# Designing a minibinder against a Peptoniphilus kinase

A tyrosine, able both to pack with its ring and to form hydrogen bonds, lies on a strand of the target, serine/threonine-protein kinase B from Peptoniphilus. The starting design, a 74-residue minibinder, meets this surface with its third and fourth helices.

Target sequence, possibly a single domain: MQTHPHRGRLRDLRGRDFSKQTLVGADFSDADLSHAWFAESNLTGADFSRALLREANFRGANLTNADISGADLYGAVMEDAVLTGIKSDEYTRFFRLHCPETGAFIGYKRCFDHRLVTLYIPADARRSSATLPSCRADKAFVVSITDFEHMRRFDEAISLVDGDFVYRRGEMVYANNYNPDRWRDSTGGIHFWMTKEEAFRY

Starting binder: SSRLQGKLAEYKPRLQKWFDENPEGKGDPTAIAVEMQIHINALQKEIGVSQQEAFRYVVDVLDQIKDKEGFRLD

Predicted complex (target, then binder):
Amino acid sequence: MQTHPHRGRLRDLRGRDFSKQTLVGADFSDADLSHAWFAESNLTGADFSRALLREANFRGANLTNADISGADLYGAVMEDAVLTGIKSDEYTRFFRLHCPETGAFIGYKRCFDHRLVTLYIPADARRSSATLPSCRADKAFVVSITDFEHMRRFDEAISLVDGDFVYRRGEMVYANNYNPDRWRDSTGGIHFWMTKEEAFRY
Amino acid sequence: SSRLQGKLAEYKPRLQKWFDENPEGKGDPTAIAVEMQIHINALQKEIGVSQQEAFRYVVDVLDQIKDKEGFRLD
Repeated sequence: MQTHPHRGRLRDLRGRDFSKQTLVGADFSDADLSHAWFAESNLTGADFSRALLREANFRGANLTNADISGADLYGAVMEDAVLTGIKSDEYTRFFRLHCPETGAFIGYKRCFDHRLVTLYIPADARRSSATLPSCRADKAFVVSITDFEHMRRFDEAISLVDGDFVYRRGEMVYANNYNPDRWRDSTGGIHFWMTKEEAFRY
Repeated sequence: SSRLQGKLAEYKPRLQKWFDENPEGKGDPTAIAVEMQIHINALQKEIGVSQQEAFRYVVDVLDQIKDKEGFRLD
């Protein structure tokens, strides 16, 4: 029987600013650190076990040997963080890759006019994700373009973020500017989601 | 190009056979994607088409099969 990782009331540290501090071995376990600031801090060996870290900012932080077991990192900023030896477990949320690490699979994207693009991500495509459900690939094949109820089919769909980027049914699309840095998730790539629901909410 | 189109036409029965033998995958895009990779690799290796041409061909054939079998693609 799997127990819930959350242990009731959390210490309220929401939005607190811990930037540019030496916090080696600090105990942040079981804390609500949603929207907290840790940019450029030394968090070597810090204990974040079971913490809420939703949208927390770790940009440039040193998380060497820190423990994020059971933590929730939804939307946390990890750009330029040092993650050497970081400890996580099966209850850590939004830290592992959100798409398959290997192999071919199907992804989804919502475009202008509520058009759903169904993408084939080939086995040799580079892929990544950070701490949000959105993923990026360096190439994909456009399998179909429909409405979300699959009642209508379209030949083209226009990207919500780049009006010059057009998905065409039956064609490969390439992201020549694909950024391999996993933690810079709003950068170059063909953005996609693993489920239609995730794509719809974007 | 006409030589490649002839080779592609010869490959179509293999895709039709695959689809006929895998009814569980007809409505499951992930299952279709997994099997598509096998055919994409075969087309590139055996026929020498580009990855783009292989994907286009497989999708076009699968669309034709889905139309015939379901009368609905949506």

All structures here come from modelling, and every effect on binding is computed from them rather than measured. Each candidate is built on and compared with the running best, initially the starting design. Below, positions up to 74 are the binder's, and those above 100 are the target's.

## Candidate 1

Problem: Binder Q37, in helix 3, packs against target A104, Y120 and A123, hydrogen bonding to Y120 and the A123 backbone. What does Q37Y do?

Solution: It is predicted to destabilize the complex. No reliable pose emerges, but a rigid ring probably cannot reproduce glutamine's hydrogen bonds.

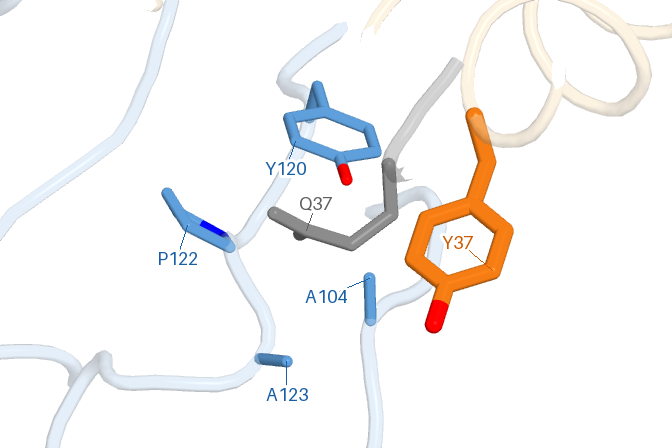
Q37Y, with the old side chain gray, the new one orange, and target A104, Y120, P122 and A123 blue. Here and below, any dashes link polar atoms that lie close in one sampled model; the discussion ignores those that don't recur across predictions.

## Candidate 2

Problem: Binder A33, a turn from Q37, rests against target F105, I106 and Y120, with a backbone hydrogen bond to Y120. How does A33Q+Q37I, which also replaces that hydrogen-bonding glutamine, fare?

Solution: The pair is predicted to destabilize the complex greatly. The binder's placement is uncertain. Crowding at 33 and lost hydrogen bonds at 37 are plausible causes that cannot be separated here.

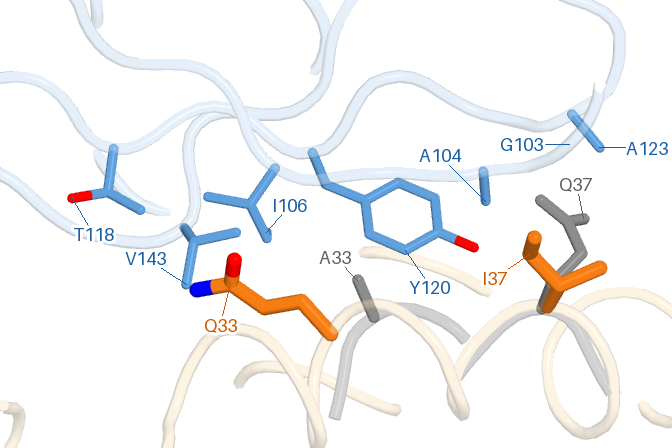
A33Q+Q37I overlaid on the earlier pose, near target A104, I106, Y120 and A123.

## Candidate 3

Problem: Binder D63, in helix 4, has no lasting contact with the target. What follows from D63Y?

Solution: Predicted stability stays about level, and the change is not kept. The tyrosine only grazes target V143, S144 and R153. Binder D74 gains a backbone hydrogen bond to K196 while Q51 loses its bond to K139, perhaps an even trade.

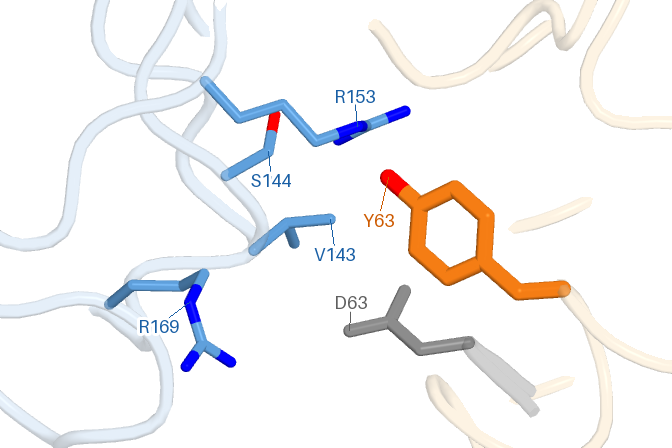
D63Y beside target V143, S144, R153 and R169.

## Candidate 4

Problem: Binder Q51, in helix 4, hydrogen bonds to target D124 and K139. How does Q51W compare?

Solution: Tryptophan is predicted to destabilize the complex. Its contacts cannot be assigned reliably, though a bulky, mostly nonpolar ring seems ill suited to these charged partners.

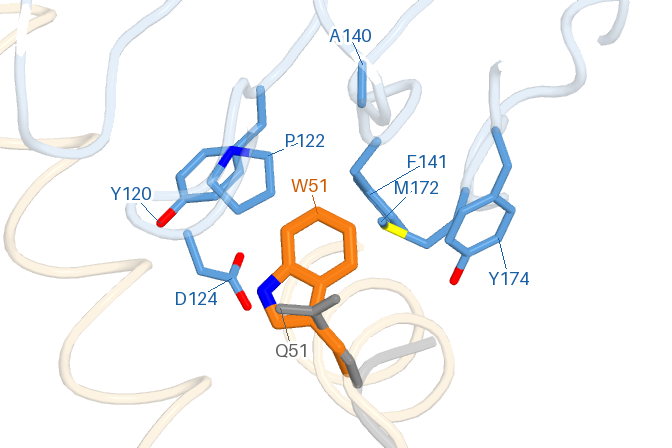
Q51W overlaid on the earlier pose, near target Y120, P122, D124 and F141.

## Candidate 5

Problem: Binder P29, in helix 3, leans on target I106. What is the effect of P29F?

Solution: Destabilization is predicted. The model settles on no dependable pose, so it is only an inference that compact proline fits where a phenyl ring does not.

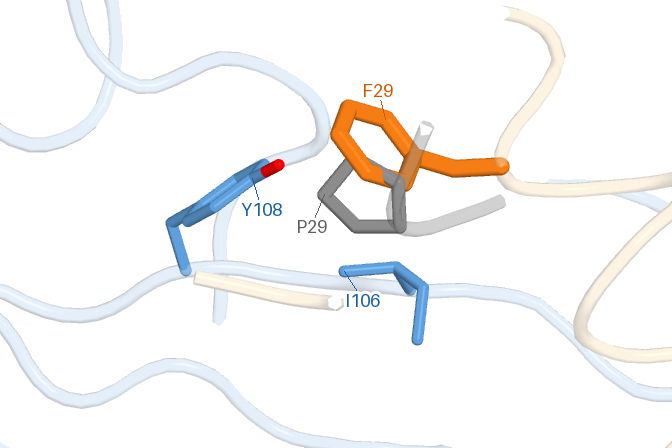
P29F beside target I106 and Y108.

## Candidate 6

Problem: Q37F puts a ring without a hydroxyl where binder Q37 meets target A104, Y120 and A123. What happens?

Solution: This is predicted to destabilize the complex, and the pose is uncertain. Since tyrosine also fares worse, ring bulk or the missing amide is the likely cause.

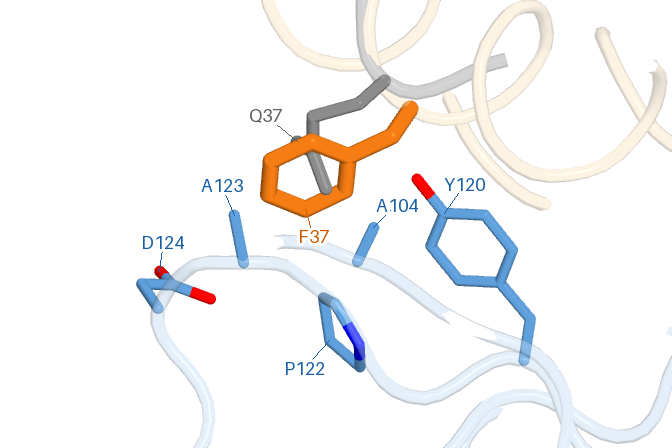
Q37F overlaid on the earlier pose, near target A104, Y120, P122 and A123.

## Candidate 7

Problem: Binder F55, in helix 4, lies against target Y120, P122, F141 and M172. What does F55I do?

Solution: It is predicted to stabilize the complex greatly and becomes the running best. I55 keeps only Y120 and F141, but binder I40 now reaches Y120, R56 reaches F141, and V59 reaches V143. The smaller side chain probably lets both helices settle against the strands.

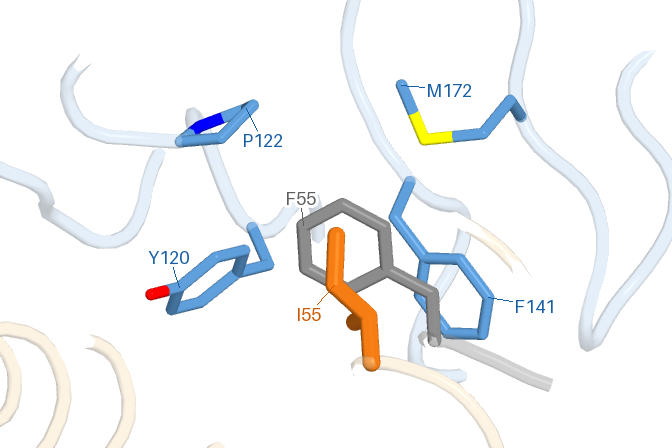
F55I among target Y120, P122, F141 and M172.

## Candidate 8

Problem: Binder R56, in helix 4, lies along target F141 and hydrogen bonds to the G170 backbone. How does R56Q fare?

Solution: The prediction is a less stable complex. Q56 still touches F141, but the hydrogen bond disappears, as does binder V59's contact with F141. Glutamine may be too short to reach G170.

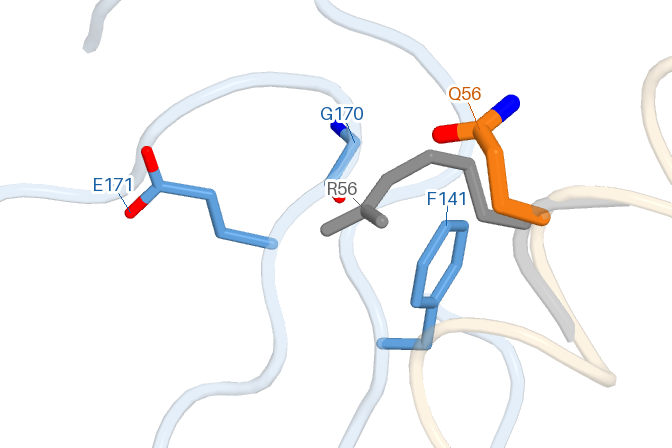
R56Q beside target F141, G170 and E171.

## Candidate 9

Problem: Binder Q51 now touches target P122 as well as bonding to D124 and K139. What comes of Q51E?

Solution: Predicted stability hardly moves, so glutamine stays. E51 forms a salt bridge with K139 but sits near negatively charged D124, and attraction and repulsion may cancel.

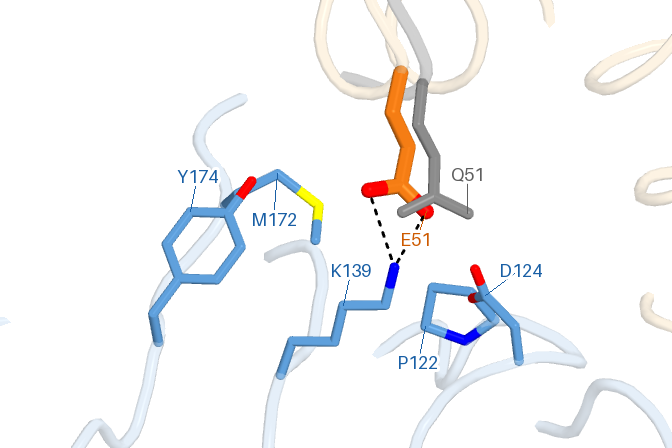
Q51E near target P122, D124 and K139.

## Candidate 10

Problem: Binder Q5, in helix 1, makes no consistent target contact. What does Q5R do?

Solution: The complex is predicted to be about as stable as before, and the change is dropped. Arginine also finds no steady partner, which probably explains the result.

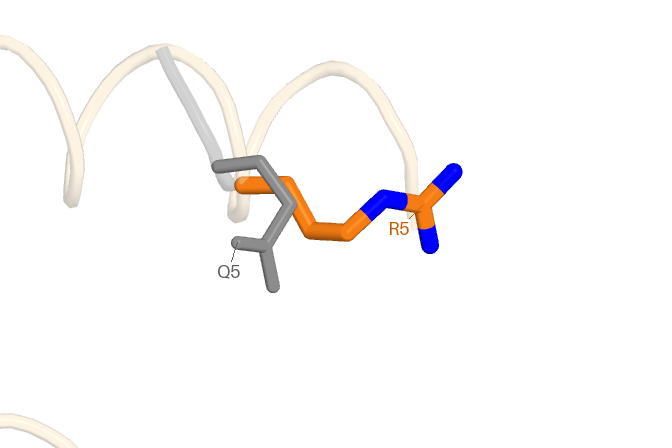
Q5R, with no target residue close enough to draw.

## Candidate 11

Problem: Binder V34, in helix 3, lightly brushes target A104. How does V34N compare?

Solution: Asparagine is predicted to stabilize the complex and joins F55I in the running best. N34 packs against A104 and hydrogen bonds to its backbone, which valine's side chain cannot do and which likely explains the gain. Binder L73 also gains a backbone hydrogen bond to Y108, although it and V59 lose contact with V143.

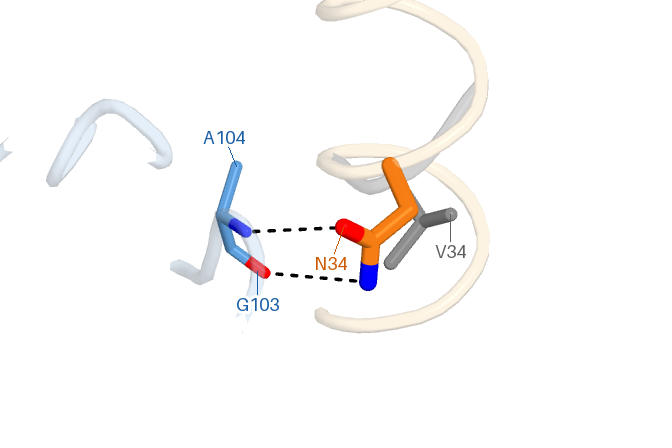
V34N beside target G103 and A104.

## Candidate 12

Problem: Binder Y11, in helix 1, and G25, in helix 2, lack persistent target contacts. What follows from Y11I+G25A?

Solution: Together they are predicted to stabilize the complex, and both are carried forward. Neither new residue engages the target, and although binder V59 regains V143, contacts explain little. Alanine favors helices more than glycine does, but neither change can be credited alone.

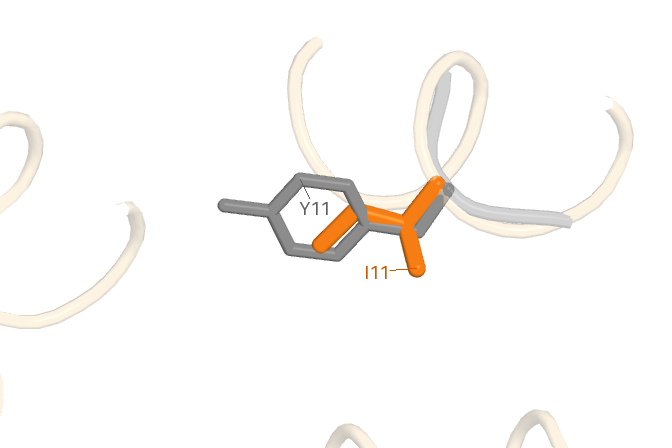
Y11I, with no target residue near enough to show.

## Candidate 13

Problem: Binder A33 now nestles among target A104, F105, I106 and Y120, retaining its backbone hydrogen bond to Y120. What does A33V do?

Solution: Valine is predicted to destabilize the complex. It keeps those neighbors but loses the hydrogen bond, while binder P29 leaves I106 and N34 loses its hold on A104. The added bulk probably pushes helix 3 outward.

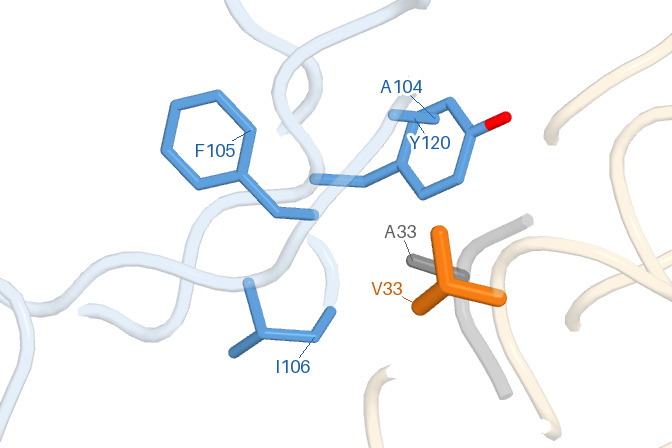
A33V among target A104, F105, I106 and Y120.

## Candidate 14

Problem: Binder Q37 touches target A104 and A123 and bonds to Y120 and A123. Binder R72, in a loop, rests on H150 near like-charged K196. How does Q37I+R72Y fare?

Solution: The model predicts a destabilized complex. I37 retains the packing without the hydrogen bonds, and Y72 has no steady partner. Binder N34 stops packing against A104, while L73 picks up V143. Losing the amide fits the other results at 37, but R72Y may contribute.

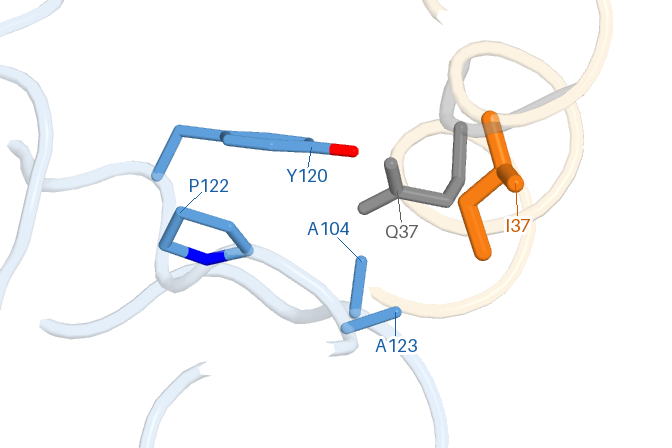
Q37I beside target A104, Y120, P122 and A123.

## Candidate 15

Problem: A33M places a long, flexible side chain where binder A33 meets target A104, F105, I106 and Y120. What results?

Solution: It is predicted to destabilize the complex. As with valine, the packing survives, but the Y120 hydrogen bond goes, along with binder P29's contact with I106 and N34's with A104. Binder I55 reaches P122, L73 reaches V143, and R72 nears like-charged R153. Flexibility apparently cannot offset size here.

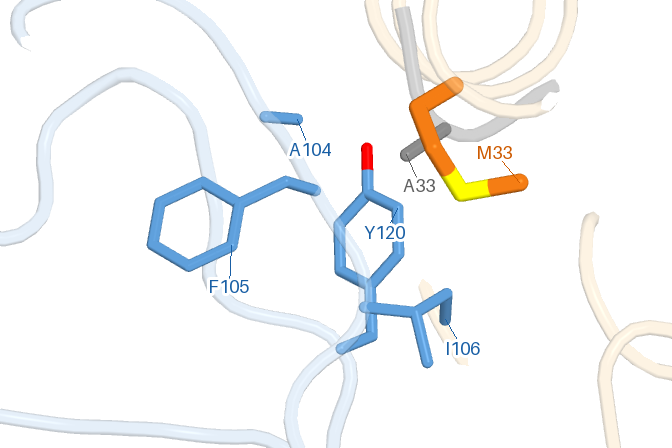
A33M among target A104, F105, I106 and Y120.

## Candidate 16

Problem: Binder G27, in helix 2, has no regular target partner, while I55 presses on target Y120 and F141. What does G27Y+I55V do?

Solution: Predicted stability is essentially unchanged, so the running best stands. V55 keeps the same partners and Y27 finds none, while binder Q37 loses packing with A104 and Q52 with F141. Valine seems tolerated, though it is not tested alone.

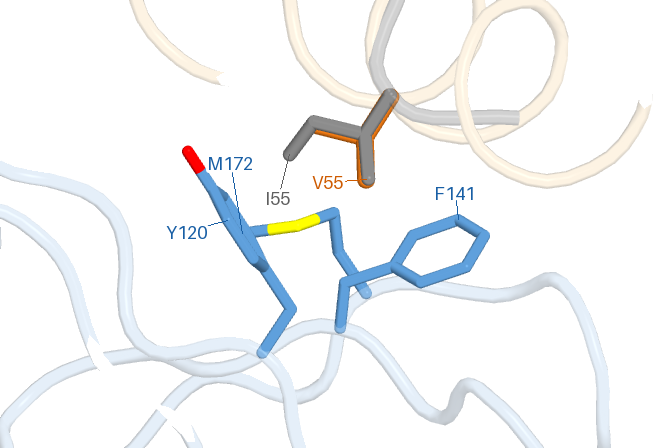
I55V beside target Y120, F141 and M172.

## Candidate 17

Problem: Binder N34 sits against target A104 and hydrogen bonds to its backbone. How does N34M compare?

Solution: Methionine is predicted to destabilize the complex. It only skims A104, and the lost hydrogen bond is the likely cause. Among other shifts, binder T30 gains a bond to the I106 backbone, while L73 loses its bond to Y108 and replaces V59 in contacting V143.

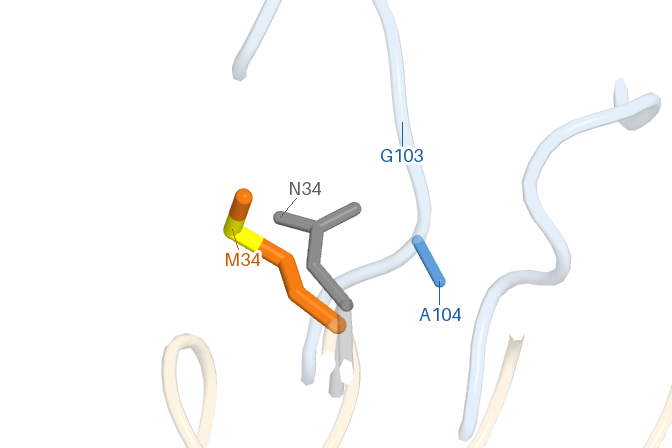
N34M beside target G103 and A104.

## What this target wants

The overall best is candidate 12, carrying Y11I+G25A+V34N+F55I. Its interface is modelled with confidence, and its complex is predicted to be far more stable than the starting one.

Its sequence: SSRLQGKLAEIKPRLQKWFDENPEAKGDPTAIANEMQIHINALQKEIGVSQQEAIRYVVDVLDQIKDKEGFRLD

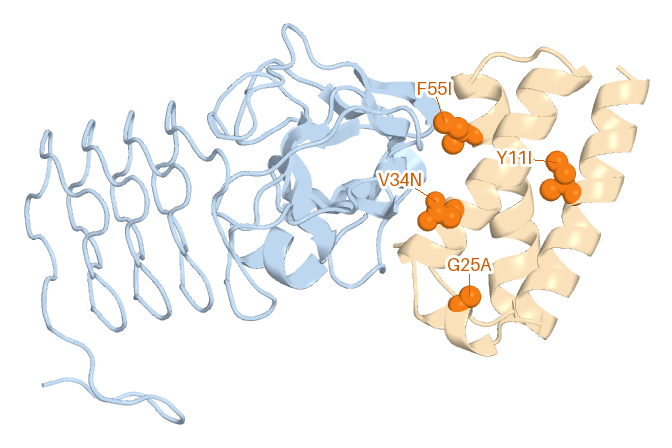
The whole final complex, with the target pale blue, the binder pale orange and side chains that differ from the start as orange spheres.

Along binder helix 3, which faces target A104, F105, I106 and Y120, the predictions favor compact proline at 29, small alanine at 33, and hydrogen-bonding amides at 34 and 37.

Along helix 4, they favor a modest, branched hydrophobic residue at 55 against target Y120 and F141, and arginine at 56 to reach the G170 backbone. Position 51 suits glutamine or glutamate beside D124 and K139. Away from the interface, I11 and A25 are favored as a pair.

The predictions argue against enlarging 33, removing the amides at 34 and 37, or placing aromatic rings at 29, 37, 51 or 55.